The target was a transglutaminase domain-containing protein from the Patescibacteria group: MKKNIEQLEKNQPKSQTEINQTVLDFLGNLTITIPQDLTVLKDKILNALESRPYNDKTKEHADSIQWKRTASKIIFDGYIYEGKACSDLAIVFLTLCKAAGVDGRLVKLKSIDGKKTHSIAEVNLNSIWYRIDPSARNSVPCEGALTNESIWGKKFKVWKKGRDVWDLNLSNINDEDKIRKHN

The starting design was a 65-residue minibinder: MREYTEEEFKEIAELVIEVLKEEPGLSPEDQARNLASSLVMINDIEISLEDALEFLKMAREEMEK

In silico complex, binder last:
């Protein structure tokens, strides 16, 4: 019986959104049935993870782990780097939604001027898509999948949507130019 | 309400209209939350929730004319 846990720990995850006991323990008894539950989940994540500063002392480590952690690893580590964590937070959020039985996807955005990239989440709750930015304390879910014609579409363009950044062939900080230079 | 530059006012006015068009089902408070969130992310503009509520109120009144 206990042997299964050790073997699961040896098997490397194939997606950032794989569910394990760390994810289930964090979710606890939270359920997601109405849009407001998405805000509760986001706030739980933001309250639980330490926001470490991104500066000259932390840059090397922060860059070395960009897009490398699974949701369970991020939860276990207990921290993100301020200003560099939109994908990490979206991935944790989406993984916990999935553990609660709610489908979602990561939306990777690039600014029209080419200077910024950003990640948000889209969640399908009761056959309705909601968009939310899990990295933003003030963000609340809004009905409707993000398009290039919405608020963000005037200043940002949807680059790709997928399960997580690995699904989008993004695995390390050097892949950021792949987004910014995409034609 | 804090002092805003002319450039900030232009950016705020654009996003306020988009929030009213794209998020009509949200309460005024939730619209203000999303307006404030979007202004930080898109424009690097900090506003309080009280100011966001006021901008939304002003825009609704203008649209009624």
């Amino acid at each position: 019986m206990k042997k299964n846990i050790e073997q699961l720990e040896k098997n490397q995850p194939k997606s950032q959104t794989e569910i394990n006991q760390t994810v289930l323990d964090f979710l606890g008894n939270l359920t997601i049935t109405i849009p407001q539950d998405l805000t509760v989940l986001k706030d739980k994540i933001l309250n639980a993870l330490e926001s470490r500063p991104y500066n000259d002392k932390t840059k090397e480590h922060a860059d070395s782990i960009q897009w490398k952690r699974t949701a369970s690893k991020i939860i276990f580590d207990g921290y993100i780097y301020e200003g560099k964590a939109c994908s990490d937070l979206a991935i944790v959020f989406l993984t916990l939604c999935k553990a609660a039985g709610v489908d979602g996807r990561l939306v990777k955005l690039k600014s029209i001027d080419g200077k910024k990239t950003h990640s948000i989440a889209e969640v399908n709750l009761n056959s309705i898509w909601y968009r939310i930015d899990p990295s933003a304390r003030n963000s609340v879910p809004c009905e409707g999948a993000l398009t290039n014609e919405s608020i963000w579409g005037k200043k940002f363009k949807v680059w790709k949507k997928g399960r997580d950044v690995w699904d989008l062939n993004l695995s390390n900080i050097n892949d950021e130019d792949k987004i910014r230079k995409h034609n | 309400m804090r002092e805003y530059t002319e450039e900030e006012f232009k950016e705020i006015a654009e996003l306020v209209i988009e929030v009213l068009k794209e998020e009509p089902g949200l309460s005024p408070e939730d619209q203000a939350r999303n307006l404030a969130s979007s202004l930080v992310m898109i424009n690097d503009i900090e506003i309080s929730l009280e100011d966001a509520l006021e901008f939304l109120k002003m825009a609704r009144e203008e649209m009624e004319k």

The site combined a target loop around N138, S139 and V140 with a largely hydrophobic patch of I151, W152 and F156. The binder's second helix laid D30, R33, N34 and S37 along the loop and set M41 and I42 on the patch. Its first helix reached I151 through E18 and E22, while E23, in the connecting loop, paired with target R131. Residues numbered above 100 always belong to the target.

Nothing here was measured; all structures and effects are predictions. Each variant was made from the best design so far, called the parent, and compared with it.

The E18D/A36I variant was predicted to engage the target more strongly than the starting design did. In the first helix, the shorter D18 still lay against I151 and gained a salt bridge to K154. In the second, I36 packed against N138, which alanine had only grazed. Binder R33 also gained hydrogen bonds to the backbone of R137 and N138, despite nearing the target's positive K42. Either swap could have helped, and both were carried forward.

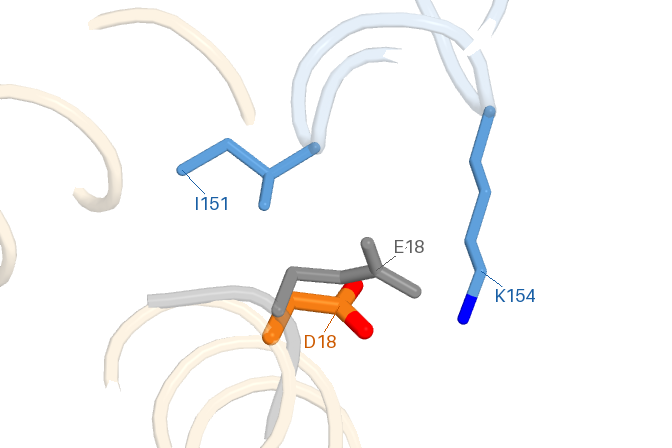
E18D beside target I151 and K154, with the old side chain gray, the new one orange and target residues blue. Throughout, dashed lines are the polar contacts of just the one model drawn; the text goes by what most predictions agree on, which may be fewer bonds.

Per the model, D30E/N43L probably lowered affinity sharply. Both second-helix positions kept their contacts: binder residue 30 rested on V140, and residue 43 skimmed K155. Binder S37 lost its packing with S139, but that hardly explained so large a drop. The parent was kept.

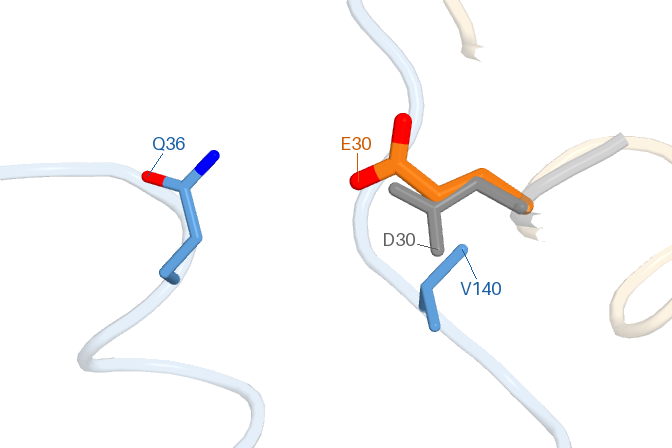
D30E with target Q36 and V140.

In predicted binding, E23P/R33Q/I42E made the binder far inferior to the parent. The model could not place it reliably, so only the old contacts offered clues. Proline could not reproduce binder E23's salt bridge, glutamine might not match R33's backbone hydrogen bonds, and glutamate put a charge where I42 had met W152 and F156. Any of these could have contributed.

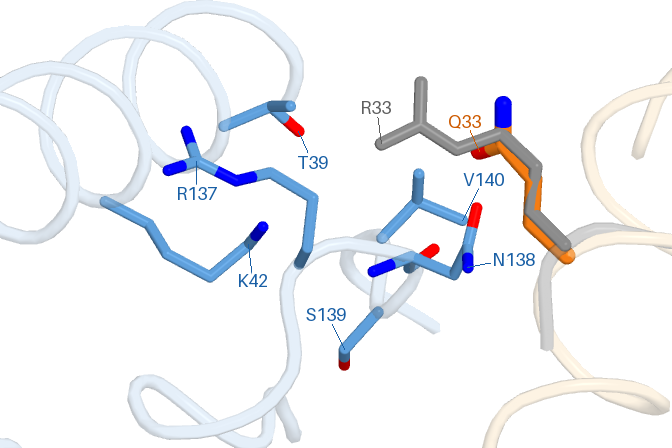
R33Q laid onto the parent's pose, near target K42 and the R137 to V140 loop.

For the E14H/L15H/D30Q variant, computed affinity declined. Binder positions 14 and 15, in the first helix, made no lasting target contact before or after, and Q30 still leaned on V140. The cost may have been indirect, since binder E22 lost a salt bridge to R131 and S37 came away from N138 and S139.

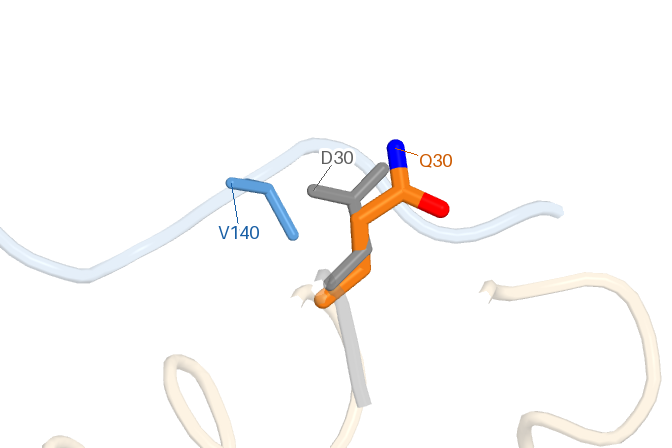
D30Q beside target V140.

The E23D/N34V variant's modelled grip was far looser than the parent's. Binder D23 kept the salt bridge to R131 but no longer packed against C142. Valine, lacking asparagine's amide, gave up the hydrogen bond to the V140 backbone and only brushed its surroundings. Binder R33 lost its backbone bonds too, though it formed another hydrogen bond to N138. Poorer anchoring to the target loop was a plausible cause.

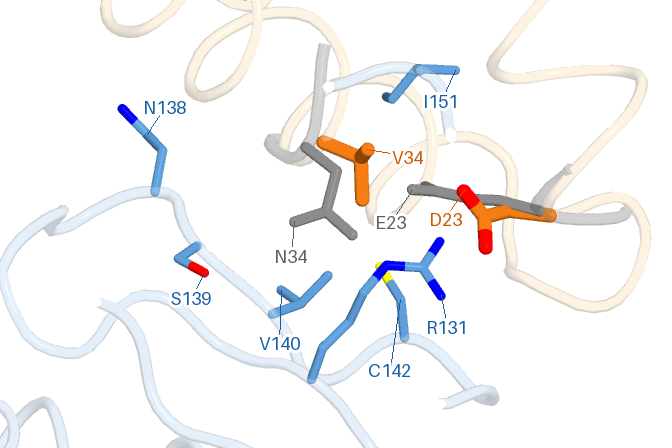
N34V and E23D among target R131, N138, V140 and C142.

The L15M/S38L/M41R variant was predicted to engage the target more strongly than the parent did. Binder M15 reached I151, whereas leucine had found no steady partner. L38 traded serine's hydrogen bond to W152 for nonpolar packing on I151 and W152. R41 left F156 but kept methionine's contacts with H118 and W152, adding a salt bridge to D133 and hydrogen bonds to H118 and S135. Arginine can suit such a mixed surface because its stem packs while its charged tip bonds. All three swaps entered the new parent, their separate contributions unknown.

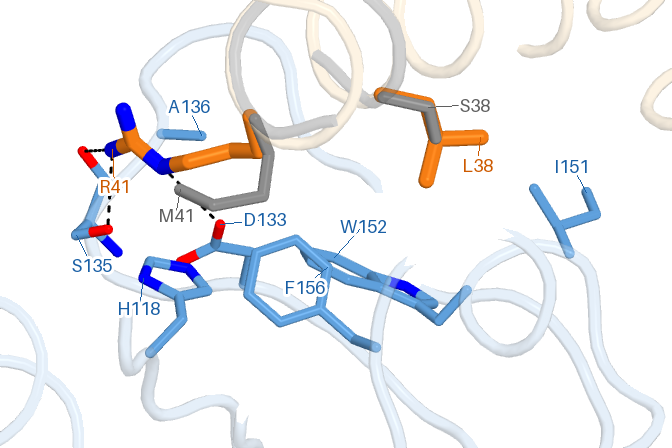
M41R and S38L with target H118, D133, S135, I151 and W152.

Per the model, E11D/R41L probably left affinity about the same. In the binder's first helix, D11 lost glutamate's salt bridge to K155. L41 shed arginine's polar bonds and packed on H118, W152 and F156. That packing, with new contacts from binder L26 to C142 and S37 to the S139 backbone, may have offset the losses. The parent stayed, though its arginine appeared replaceable.

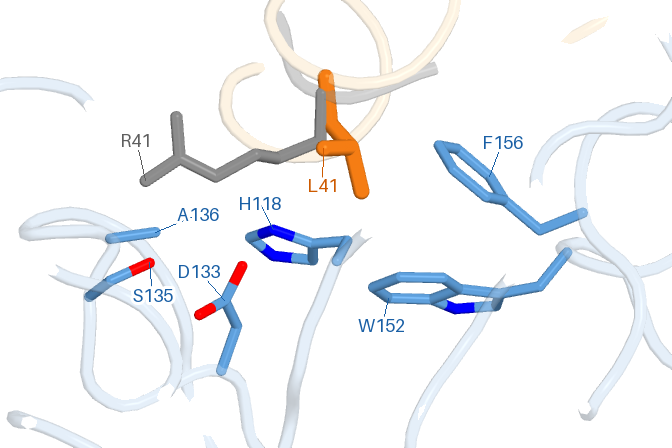
R41L with target H118, D133, S135, W152 and F156.

In terms of modelled binding, E23R/D30R left the binder far inferior to the parent, and no dependable complex emerged. In the parent, binder E23 had touched C142 and D30 had touched V140. Reversing both charges may have brought repulsion from the target's R131 and K42, but no new contacts were available to support that idea.

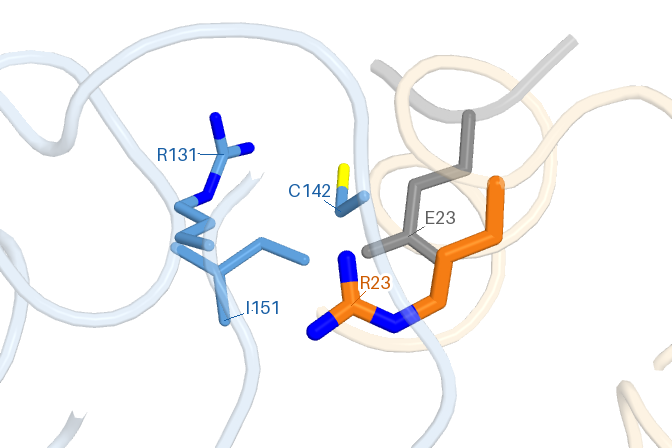
E23R near target R131, C142 and I151.

For the R33L/I42W variant, predicted affinity fell steeply. Binder L33 still packed on N138 and V140 but could not supply arginine's hydrogen bonds to the loop backbone. The bulky W42 kept F156 but left W152 and K155 for L109, H118 and a backbone hydrogen bond to K116. Meanwhile, binder M15 lost I151 and D18 lost its salt bridge, suggesting that the first helix had been unsettled too.

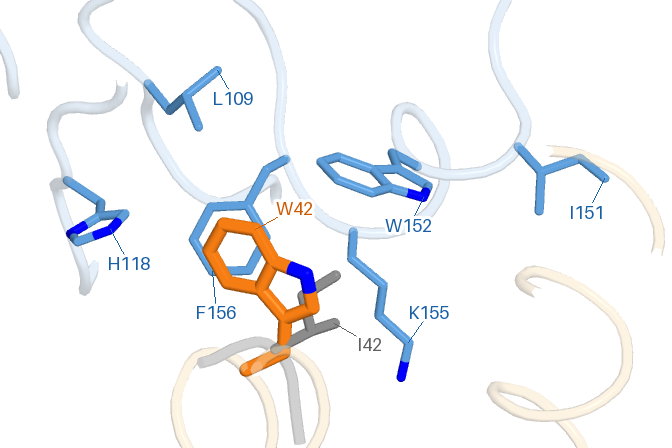
I42W among target L109, H118, W152, K155 and F156.

The E23Y/R33P variant's computed grip was much looser than the parent's. Binder Y23 spread from C142 onto V140 and I151, but P33 retained only packing with N138. Proline lacks the backbone hydrogen that a helix uses for bonding, so it may have distorted the second helix. Consistent with that, binder D30 and I36 lost their packing, and N34 its hydrogen bond to V140.

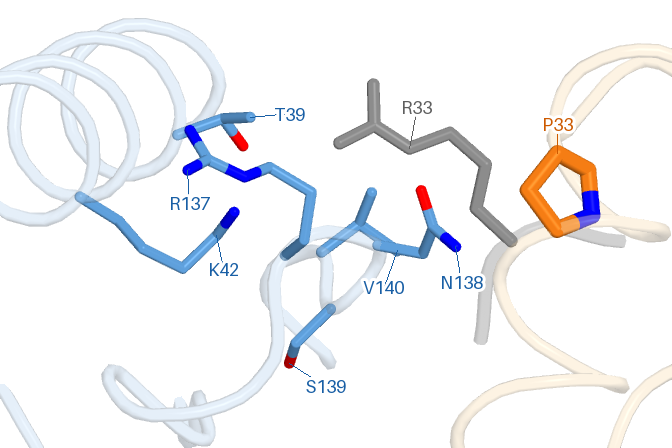
R33P beside target K42 and the R137 to V140 loop.

The D18Y/N34I/I36S variant was predicted to engage the target far less strongly than the parent did. It also sat differently: binder Y18 lay on H118, W152 and F156, whereas D18 had met I151 and K154. Neither I34 nor S36 held a steady contact, ending their predecessors' links to V140 and N138. Removing several anchors together probably undermined the original arrangement.

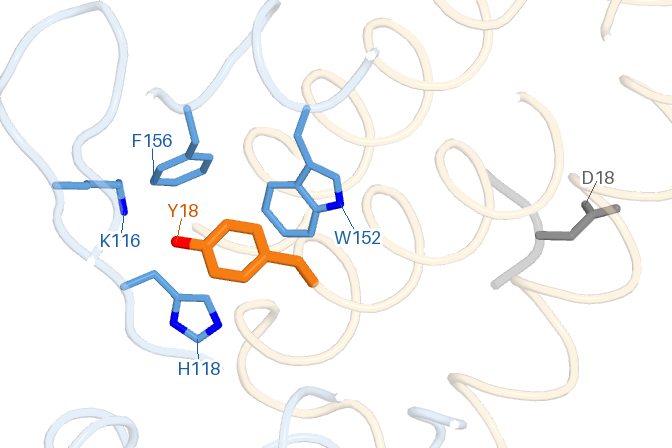
D18Y with target K116, H118, W152 and F156, the old binder laid onto the new pose.

Per the model, V16A/S37A probably boosted affinity. Binder position 16, in the first helix, had no stable target contact either way, and A37 packed on N138 and S139 as serine had. The only added contact joined binder M15 to K154, so contacts explained little. Alanine favors helices more than serine or valine does, which may have steadied the fold. This variant became the parent.

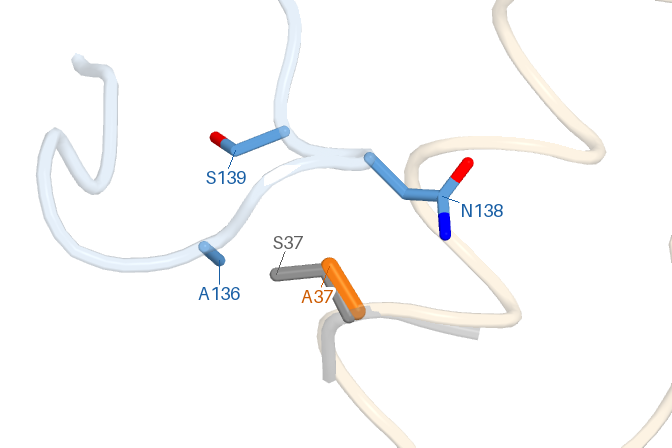
S37A beside target A136, N138 and S139.

In predicted binding, D18F/E23L/D30N was far inferior to this new parent. Binder F18 touched K154 but lost the salt bridge and the packing on I151, while L23 and N30 kept their predecessors' contacts. Binder E14 took over the pairing with K154, and R33 lost its bond to the N138 backbone. Removing three acids may have weakened the electrostatic match to a site bordered by basic residues.

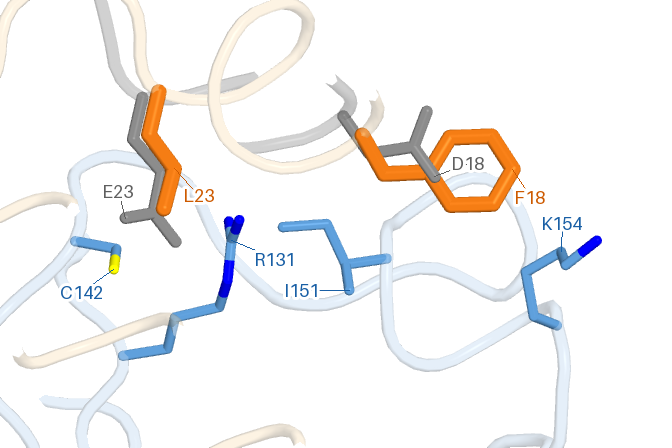
D18F and E23L with target R131, C142, I151 and K154.

For the E23I/R33E/L38Q variant, computed affinity dropped heavily, and the binder's placement was uncertain. The swaps removed an acid beside C142, reversed the charge of the residue bonding to the target loop, and put a polar amide where leucine had covered I151 and W152. Each was a plausible liability, but none was tested alone.

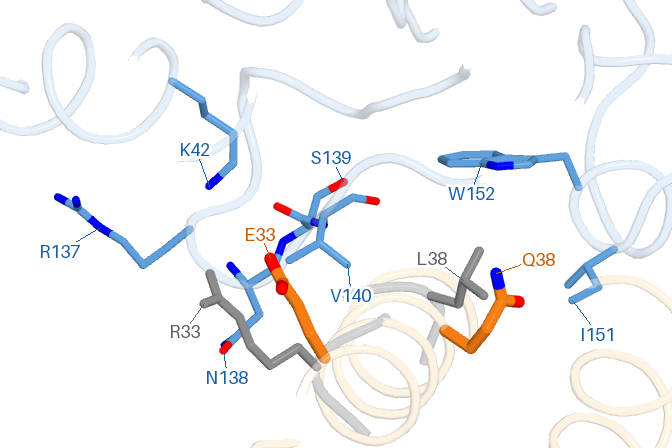
R33E and L38Q laid onto the parent's pose, with target K42, R137, N138, I151 and W152.

The E22K/I42M variant's modelled grip was about as tight as the parent's. Binder K22 stayed on I151 but gave up the R131 salt bridge, and its hydrogen bond moved from the backbone of I151 to that of E149. Binder E23 paired with R131 instead. The flexible M42 left I151, kept W152 and reached K154, K155 and F156. Gains and losses seemed to balance, and the parent was retained.

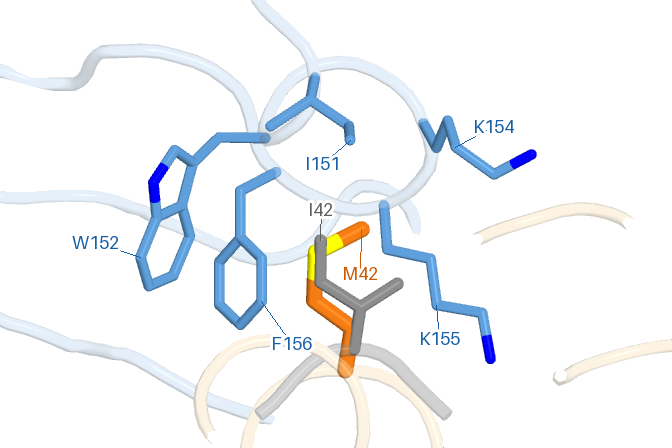
I42M among target I151, W152, K154, K155 and F156.

The best design overall carried L15M/V16A/E18D/A36I/S37A/S38L/M41R and was predicted to bind far better than the start, with a confidently modelled interface: MREYTEEEFKEIAEMAIDVLKEEPGLSPEDQARNLIALLVRINDIEISLEDALEFLKMAREEMEK

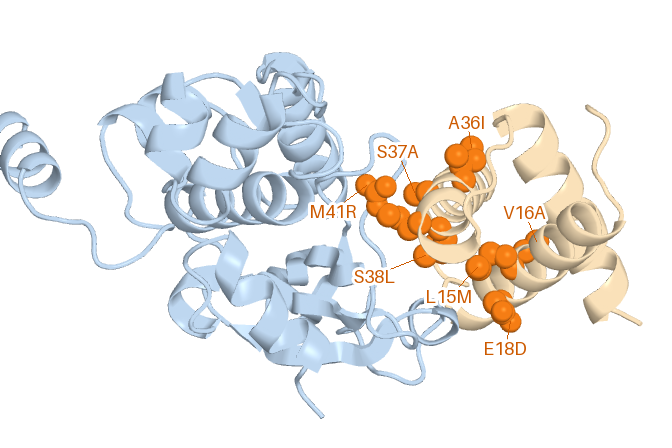
The final complex, with the target pale blue, the binder pale orange and side chains that differ from the start as orange spheres.

The predictions favored a binder that hydrogen-bonded to the target loop's backbone through R33 and N34, with nonpolar I36 and small A37 packed alongside. They also favored covering the I151 and W152 patch with nonpolar side chains at binder positions 15, 38 and 42, and meeting K154 with an acid at 18. Position 41 accommodated arginine reaching D133 or leucine packing on the aromatic residues, while lysine at 22 and methionine at 42 were tolerated together.

The predictions argued against replacing binder E23, D30, R33 or N34, since every variant that did so fared worse, even with conservative swaps. Aromatics at 18, glutamine at 38, and glutamate or tryptophan at 42 likewise appeared only in poorer variants. Because swaps always came in groups, these preferences remained inferences, but together they favored keeping the loop bonds and the acids at 18, 23 and 30 while adding moderately sized nonpolar contacts.